# Antibody Fv design against a Desulfovibrio heavy metal-associated domain protein

The target is a heavy metal-associated domain protein from Desulfovibrio.

Target sequence: MVLPLKMKINMWEHSKECRMKILKVNGMRCGHCKAAVEEAAAKIPGVSNPVVDLDAKELRYEESAPVDEAALRQAIFDIGFDPQ

Starting Fv, numbered sequentially along each chain: VH: DVQLQESGPSLVKPSQTLSLTCSVTGDFSSIFGWSWIRKFPGNRLEYMGYVNNSGSTYYNPSLKSRISITRDTSKNQYYLDLNSVTTEDTATYYCANNALSYWGQGTLVTVSA VL: DIVLTQSPATLSVTPGNSVSLSCRASQSVLSLLHWYQQKSHESPRLLIKYASELESGIPSRFRGRGRGTRFRLSINSVETEDFGMYFCQQSFSRPLTFGGGTKLEIK

Co-folded model of the target and the binder:
């Protein structure tokens, strides 16, 4: 049985939205902070497209595979920020 | 490469405030947070807390209101103040980056009457 | 606080032999367990991060393994420069905590 392409797209988009993650991070004040946190996050397996919003104090990222969230928090702490 | 160096008094009397300075040199442009650790006689290590470049702090609950960690980013200096010390605070004090991969040489502080 | 228990407290070895040091956590720390060496009159030196990742500049005779609550540091063919204290440290939960250490000494 072949599912309609329209249904396949909806299922894919629904699943992708469920994998969008937000991590609150305190102590980020500048563009260098943004770049450093994004770079550190990108090294964690499963983290895709990490983007820092300095005003919201958030790291937003997609899960391309299950992310070890404790390892992600530790990587951000290690460079000097406060993951919540 | 990053170098850290602790400085301050080696002898402090009970009930006084222990004050130490960590001075940082070298290429620390990618390091935003600085920790203090102490090692007691008998080889027990205790994580004390950190300050980041924006002034945000974390303190070990075991030290509660006795500890203050501050910074002067224009001098690349980071400060530890530990209030109301007792002989139980005798230890070697280290500063380090938050990843604990760069350490100062350590400074022994003895609390004695 | 997460308690890290290291064993043995002291380990005597003849240079050239291999050893294994144990660290047990009071609860799971996943892979957020790190190993340090401290020789007399020196600062701690990071050897292994994230249970098994060798720090840059550390000889390959050092190897870490483990996950959860049980971790080991192995030293293959111990050299005279390896004698000293070894500490495990967890970063899973605040406050960060250290084990009580294992002294590696010449037999």
């Amino acid at each position: 049985m072949v599912l309609p392409l329209k249904m396949k797209i909806n299922m894919w988009e629904h699943s992708k939205e469920c994998r969008m993650k937000i991590l609150k991070v305190n102590g980020m004040r500048c563009g260098h902070c943004k770049a450093a946190v994004e770079e550190a996050a990108a090294k964690i397996p499963g983290v895709s497209n990490p983007v820092v919003d300095l005003d919201a104090k958030e790291l937003r990222y997609e899960e391309s595979a299950p992310v070890d969230e404790a390892a992600l928090r530790q990587a951000i702490f290690d460079i000097g920020f406060d993951p919540q | 490469d990053v170098q850290l160096q602790e400085s301050g008094p080696s002898l402090v009397k009970p009930s006084q405030t222990l004050s130490l300075t960590c001075s940082v040199t070298g290429d620390f442009s990618s390091i935003f947070g600085w920790s203090w650790i102490r090692k007691f006689p008998g080889n027990r290590l205790e994580y004390m807390g950190y300050v980041n470049n924006s002034g945000s702090t974390y303190y070990n609950p075991s030290l509660k209101s006795r500890i203050s960690i501050t910074r002067d980013t224009s001098k690349n200096q980071y400060y530890l103040d530990l209030n109301s010390v007792t002989t139980e605070d005798t230890a070697t004090y280290y500063c380090a980056n938050n990843a604990l991969s760069y350490w100062g040489q350590g400074t022994l502080v003895t609390v004695s009457a | 606080d997460i308690v890290l228990t290291q064993s043995p407290a002291t380990l005597s070895v003849t240079p050239g032999n291999s050893v294994s040091l144990s660290c047990r956590a009071s609860q799971s720390v996943l892979s957020l367990l790190h190993w340090y060496q401290q020789k007399s009159h020196e600062s701690p030196r990071l050897l292994i991060k994230y249970a098994s990742e060798l720090e840059s500049g550390i000889p390959s005779r050092f190897r870490g393994r483990g996950r959860g609550t049980r971790f080991r540091l192995s030293i293959n063919s111990v050299e005279t420069e390896d004698f000293g204290m070894y500490f495990c440290q967890q970063s899973f939960s605040r406050p960060l905590t250290f084990g009580g250490g294992t002294k590696l000494e010449i037999k």

All structures and substitution effects here are computed predictions, not measurements.

## 1. Heavy Phe32

With asparagine in place of heavy Phe32, predicted affinity is compromised. In CDR-H1, the phenylalanine packs against target Ala36 and Phe81, and its backbone hydrogen-bonds to that of target Ile79. The candidate has no reliable pose, probably because a small amide cannot cover this nonpolar patch.

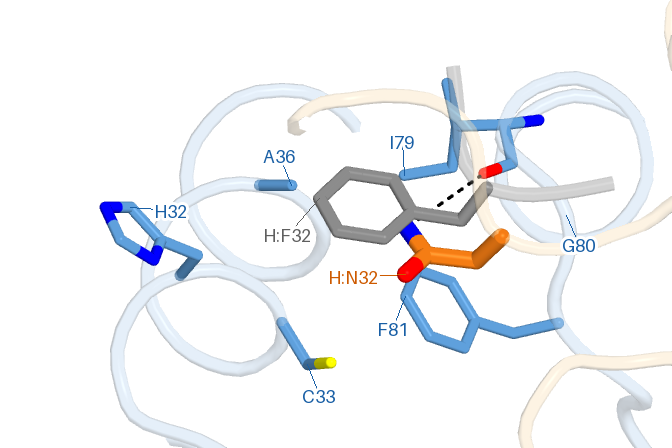
Asparagine (orange) in place of heavy Phe32 (gray), with target Ala36, Ile79 and Phe81 in blue. Here and below, any dashes link polar atoms that lie close in one sampled model; the description keeps to bonds found in a majority of the models.

## 2. Heavy Ile31 and Tyr50, light Phe92

Valine in place of heavy Ile31, isoleucine in place of heavy Tyr50 and tryptophan in place of light Phe92 together reduce predicted affinity. The original residues respectively graze target Ile79, rest on target Phe77 and meet target Ala70. No dependable pose emerges. Losing the aromatic pairing with Phe77 may matter, but it is not tested alone.

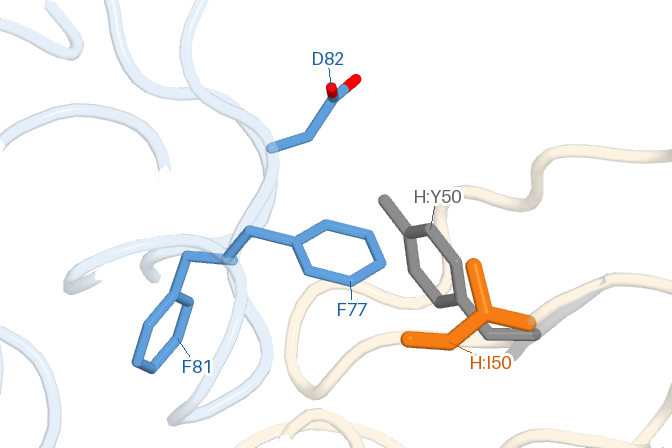
Isoleucine in place of heavy Tyr50, overlaid on the earlier pose near target Phe77.

## 3. Light Tyr50

When arginine is introduced in place of light Tyr50, predicted binding improves. The CDR-L2 tyrosine lies against target Gln74 and hydrogen-bonds to target Asp78. Arginine gives up that bond but spans target Ala71 and Gln74, while light Lys49 gains a salt bridge to Asp78. A flexible, positive side chain plausibly suits this acidic helix. The substitution is carried forward.

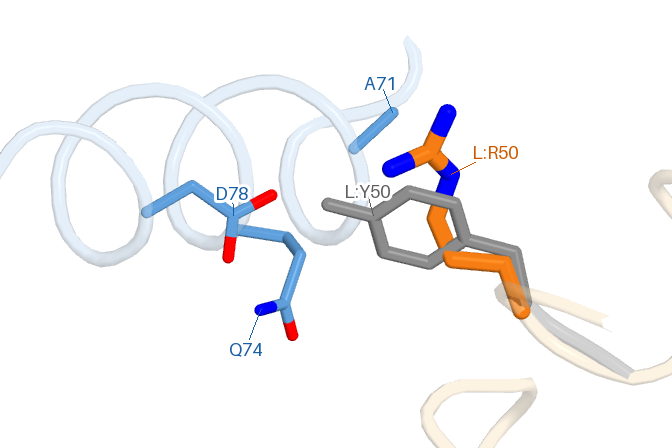
Arginine in place of light Tyr50 near target Ala71, Gln74 and Asp78, with the old binder overlaid on the new pose.

## 4. Heavy Asn52

The candidate bearing histidine in place of heavy Asn52 is predicted to bind far less tightly than the best design so far. This CDR-H2 asparagine hydrogen-bonds to the backbone of target Gly27 and Gly80. Histidine leaves the pose unresolved, suggesting that its bulkier ring cannot reproduce the amide's fit between these loops.

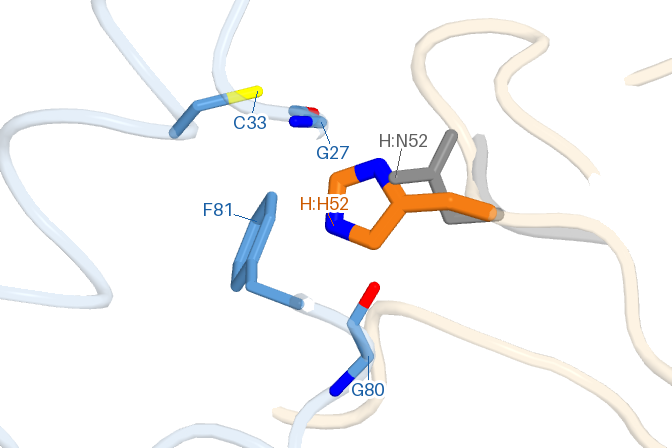
Histidine in place of heavy Asn52, overlaid on the earlier pose near target Gly27 and Gly80.

## 5. Heavy Gly33 and Tyr50, light Arg50

Asparagine in place of heavy Gly33, aspartate in place of heavy Tyr50 and tryptophan in place of light Arg50 put predicted affinity far below the best design so far. The glycine makes a backbone hydrogen bond with target Ile79, the tyrosine covers target Phe77, and the arginine lies along target Ala71 and Gln74. Without a credible pose, crowding, lost aromatic contact and altered charge all remain possible causes.

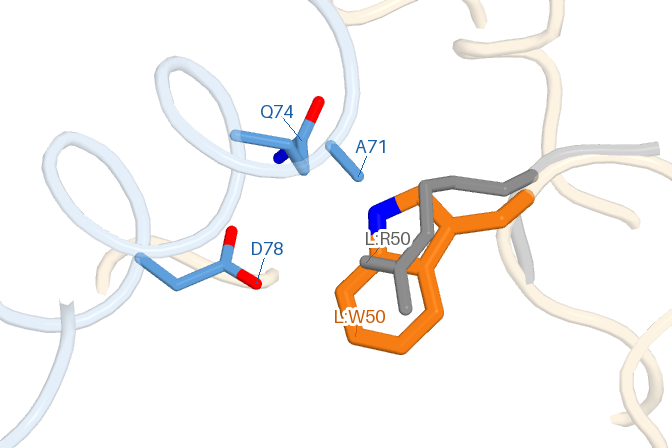
Tryptophan in place of light Arg50, overlaid on the earlier pose near target Ala71, Gln74 and Asp78.

## 6. Light Ser91 and Arg94

With tyrosine in place of light Ser91 and valine in place of light Arg94, predicted affinity is severely compromised. In CDR-L3, the serine hydrogen-bonds to target Gln74 and the arginine forms a salt bridge with target Asp82. The candidate has no settled pose. Tyrosine may be too large and valine cannot pair with a carboxylate, but their effects are not separated.

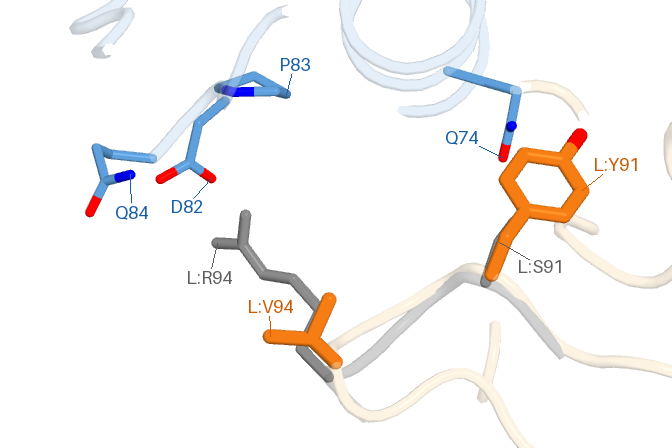
Tyrosine in place of light Ser91 and valine in place of light Arg94, overlaid on the earlier pose near target Gln74 and Asp82.

## 7. Heavy Ser30, light Phe92

Threonine in place of heavy Ser30 and leucine in place of light Phe92 enhance predicted affinity. Threonine grazes target Ile79, as serine does. Leucine brushes target Ala70, where the phenylalanine by now has no steady contact, and heavy Ser54 gains a hydrogen bond to the backbone of target Gly27. These small shifts do not clearly explain the gain. Both substitutions are kept.

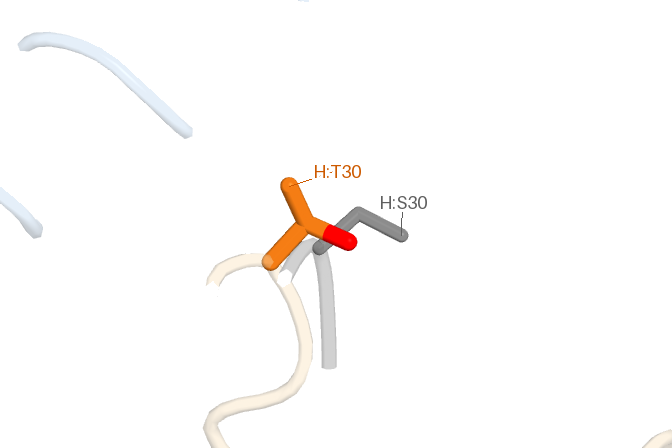
Threonine in place of heavy Ser30, with no target residue near enough to draw.

## 8. Heavy Phe32, Asn52 and Ser54

When the heavy chain takes proline in place of Phe32, leucine in place of Asn52 and aspartate in place of Ser54, predicted binding weakens sharply. The phenylalanine contacts target His32, Cys33, Ala36 and Phe81. The asparagine bonds to the backbone of target Gly27 and Gly80, and the serine bonds to Gly27 beside target Arg29. No reliable pose remains, plausibly because the ring and these hydrogen-bond donors disappear together.

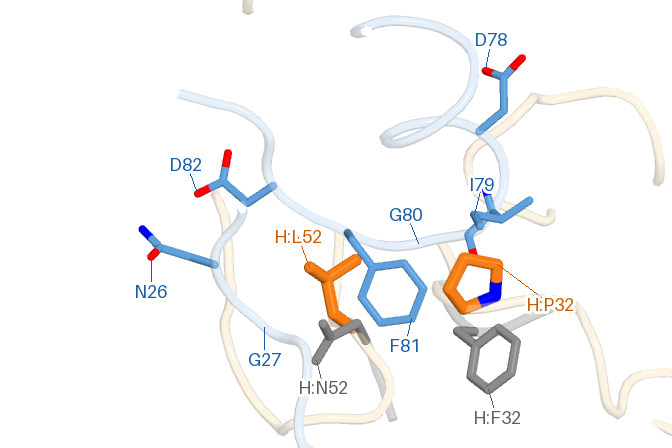
Proline in place of heavy Phe32 and leucine in place of heavy Asn52, overlaid on the earlier pose near target Gly27, Gly80 and Phe81.

## 9. Light Leu32

The candidate bearing glutamate in place of light Leu32 is expected to engage the target far less tightly. The CDR-L1 leucine packs against target Ala70 and Gln74, whereas glutamate brings a negative charge close to target Asp68. Repulsion and lost packing probably outweigh a new contact between heavy Phe32 and target Ile79.

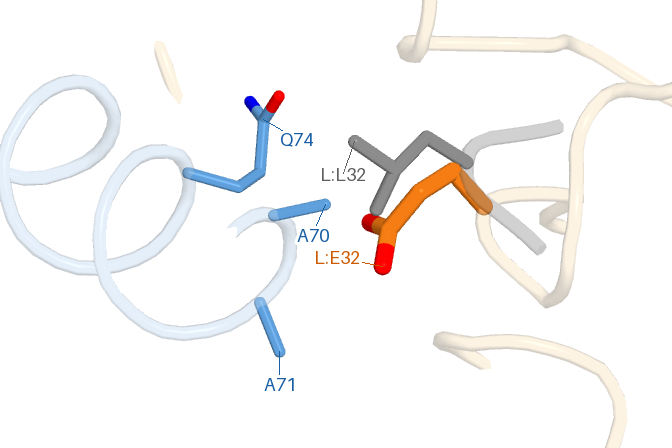
Glutamate in place of light Leu32 near target Ala70, Ala71 and Gln74.

## 10. Heavy Phe28 and Ser101, light Leu96

Serine in place of heavy Phe28, aspartate in place of heavy Ser101 and phenylalanine in place of light Leu96 lift predicted affinity above the best design so far. Neither heavy position holds a steady contact before or after. Light Phe96 meets target Phe77 as leucine does, perhaps with better aromatic packing, though its contribution is not isolated.

Heavy Phe32 and Asn52 now pack against target Gly80, and Asn52 hydrogen-bonds to target Asp82. Heavy Asn52 and Ser54 release target Gly27, and Ser54 leaves target Arg29. All three substitutions are carried forward.

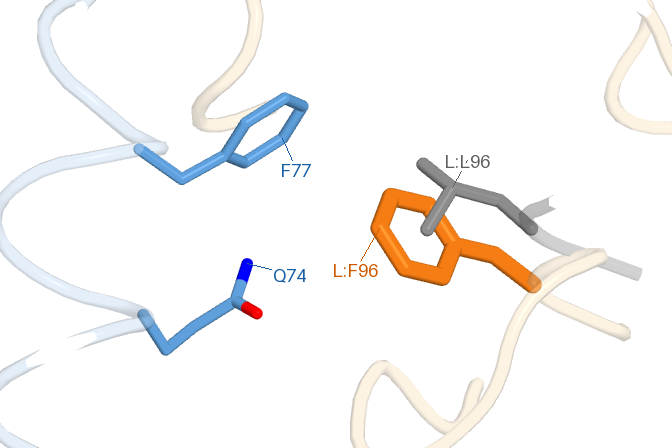
Phenylalanine in place of light Leu96 near target Gln74 and Phe77.

## 11. Heavy Asn53 and Ser56, light Leu30

With threonine in place of heavy Asn53, proline in place of heavy Ser56 and proline in place of light Leu30, predicted affinity is compromised. The asparagine hydrogen-bonds to target Gly27, Arg29 and Gly80 and touches target Phe81; threonine holds none of these contacts. Heavy Pro56 trades a hydrogen bond to target Asp82 for packing on Gly27, and light Pro30 loses a faint contact with target Ala70.

Heavy Asn52 and Ser54 shift toward Gly27, breaking Asn52's bond to Asp82, and light Ser31 loses its bond to target Asp68. The thinner polar network likely explains the decline.

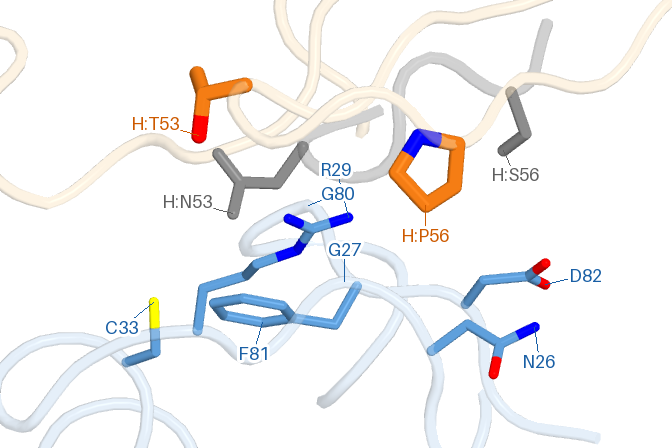
Threonine in place of heavy Asn53 and proline in place of heavy Ser56 near target Gly27, Arg29 and Asp82.

## 12. Heavy Phe32, Ser54 and Asn98

Glycine in place of heavy Phe32, alanine in place of heavy Ser54 and leucine in place of heavy Asn98 greatly reduce predicted affinity. Glycine only skims target Asp78 to Gly80, leaving the ring's patch bare, and alanine loses the hydrogen bond to target Asp82. In CDR-H3, leucine still packs against target Phe77 and Asp78 but lacks asparagine's bond to the Phe77 backbone. Heavy Ala99 also loses its backbone bond to Asp78, so the damage appears widely spread.

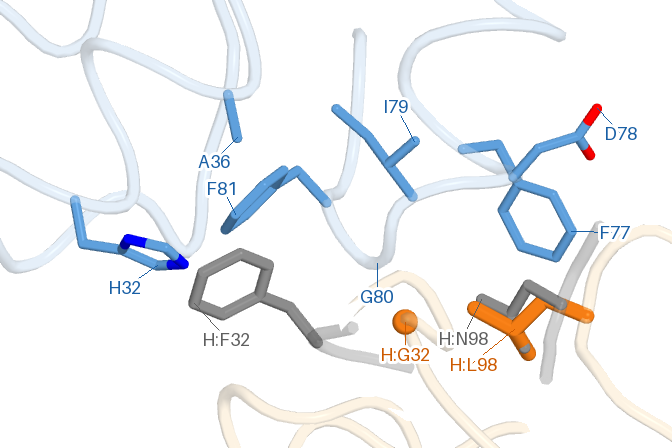
Glycine in place of heavy Phe32 and leucine in place of heavy Asn98 near target Phe77, Asp78 and Phe81.

## 13. Heavy Asn52 and Asn98, light Leu30

When leucine is introduced in place of both heavy Asn52 and Asn98, with glutamate in place of light Leu30, predicted binding weakens greatly. Asn52 bonds to target Asp82 and the Phe81 backbone, Asn98 bonds to the target Phe77 backbone, and Leu30 only brushes target Ala70. The pose becomes uncertain, possibly because leucine resembles asparagine in shape but its side chain cannot hydrogen-bond.

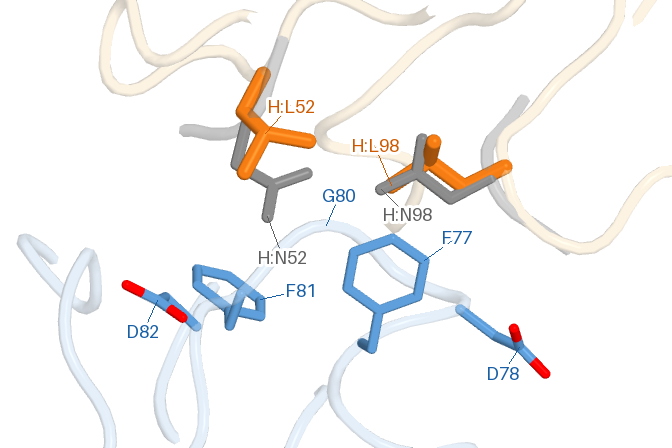
Leucines in place of heavy Asn52 and Asn98 near target Phe77, Phe81 and Asp82.

## 14. Heavy Phe32, Ser54 and Asn98

The candidate bearing proline in place of heavy Phe32, aspartate in place of heavy Ser54 and leucine in place of heavy Asn98 is predicted to bind much less tightly. It has no dependable pose. Proline removes the ring that meets target Phe81, aspartate would face target Asp82 where serine hydrogen-bonds, and leucine forfeits the bond to target Phe77. Any of these could contribute.

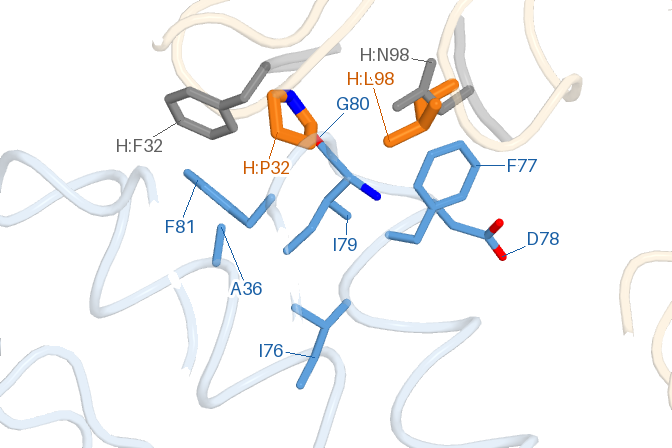
Proline in place of heavy Phe32 and leucine in place of heavy Asn98, overlaid on the earlier pose near target Phe77, Ile79 and Phe81.

## 15. Heavy Gly33

Arginine in place of heavy Gly33 puts predicted affinity far below the best design so far. The glycine just touches target Ile79 and Gly80, and arginine yields no credible pose. The target loop probably passes too close to admit a long side chain.

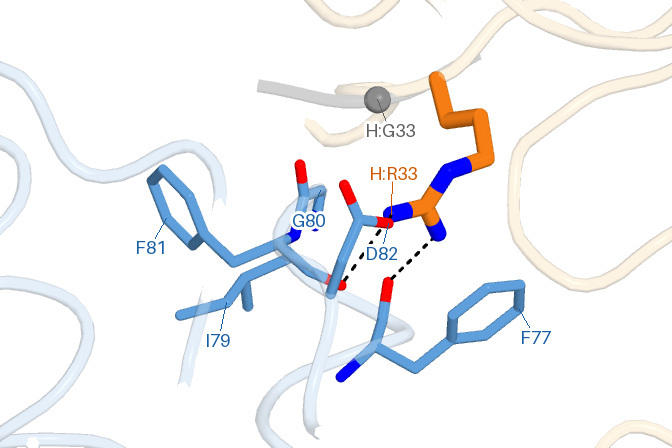
Arginine in place of heavy Gly33 near target Ile79 and Gly80.

## 16. Heavy Asn53, light Arg50 and Phe96

With methionine in place of heavy Asn53 and valine in place of both light Arg50 and Phe96, predicted affinity is compromised. Methionine keeps the backbone bond to target Gly80 and packing on target Phe81, but drops the bonds to target Gly27 and Arg29. Light Val50 loses arginine's faint contacts with target Ile44 and Ala71, and light Val96 no longer holds target Phe77, probably being too short. Light Leu32 and Ser91 also lose packing on the target helix.

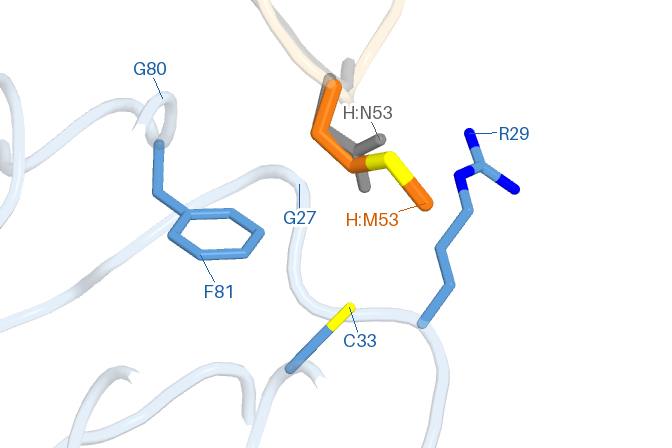
Methionine in place of heavy Asn53 near target Gly27, Arg29, Gly80 and Phe81.

## 17. Heavy Gly33

Glutamine in place of heavy Gly33 strongly reduces predicted affinity. Where glycine skims target Ile79 and Gly80, glutamine leaves no settled pose. Because this neutral residue fares like arginine, bulk or backbone geometry is a likelier cause than charge.

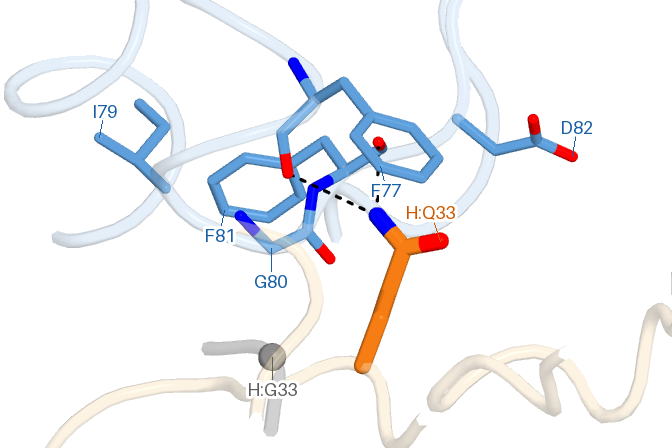
Glutamine in place of heavy Gly33 near target Ile79 and Gly80.

## The best design

Candidate 10 is the best overall, with a confidently modelled interface and much better predicted binding than the start. It carries heavy Ser28, Thr30 and Asp101, and light Arg50, Leu92 and Phe96.

Final sequence: VH: DVQLQESGPSLVKPSQTLSLTCSVTGDSSTIFGWSWIRKFPGNRLEYMGYVNNSGSTYYNPSLKSRISITRDTSKNQYYLDLNSVTTEDTATYYCANNALDYWGQGTLVTVSA VL: DIVLTQSPATLSVTPGNSVSLSCRASQSVLSLLHWYQQKSHESPRLLIKRASELESGIPSRFRGRGRGTRFRLSINSVETEDFGMYFCQQSLSRPFTFGGGTKLEIK

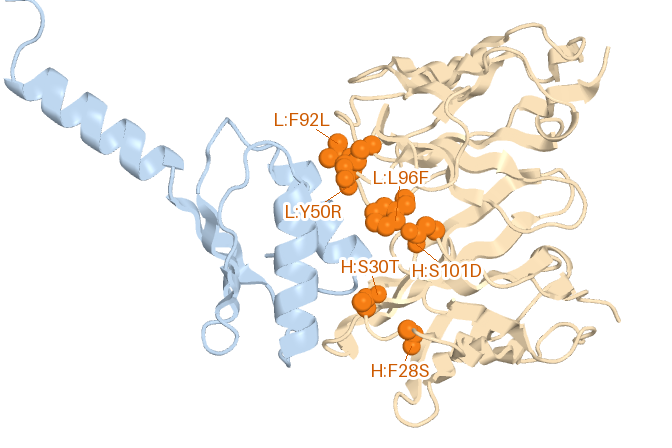
The final complex, with the target pale blue, the binder pale orange and side chains that differ from the start as orange spheres.

## What the predictions favor

The modelled interface centers on target Phe77 to Asp82. The predictions favor an aromatic residue at heavy 32, against target His32, Cys33 and Phe81, with glycine beside it at heavy 33. Heavy Tyr50 and light Phe96 supply rings against target Phe77, though neither is tested alone.

Compact hydrogen-bonding side chains suit the target's exposed backbone and Asp82: asparagine at heavy 52, 53 and 98, and serine at heavy 54 and 56. Only Asn52 has the support of a single substitution. Along target Ala70 to Gln74, the predictions favor leucine at light 32 and arginine over tyrosine at light 50, although that arginine's final contacts are faint.

They disfavor negative charge near target Asp68, long side chains at heavy 33, loss of the ring at heavy 32, and combinations that replace the interface asparagines with nonpolar residues.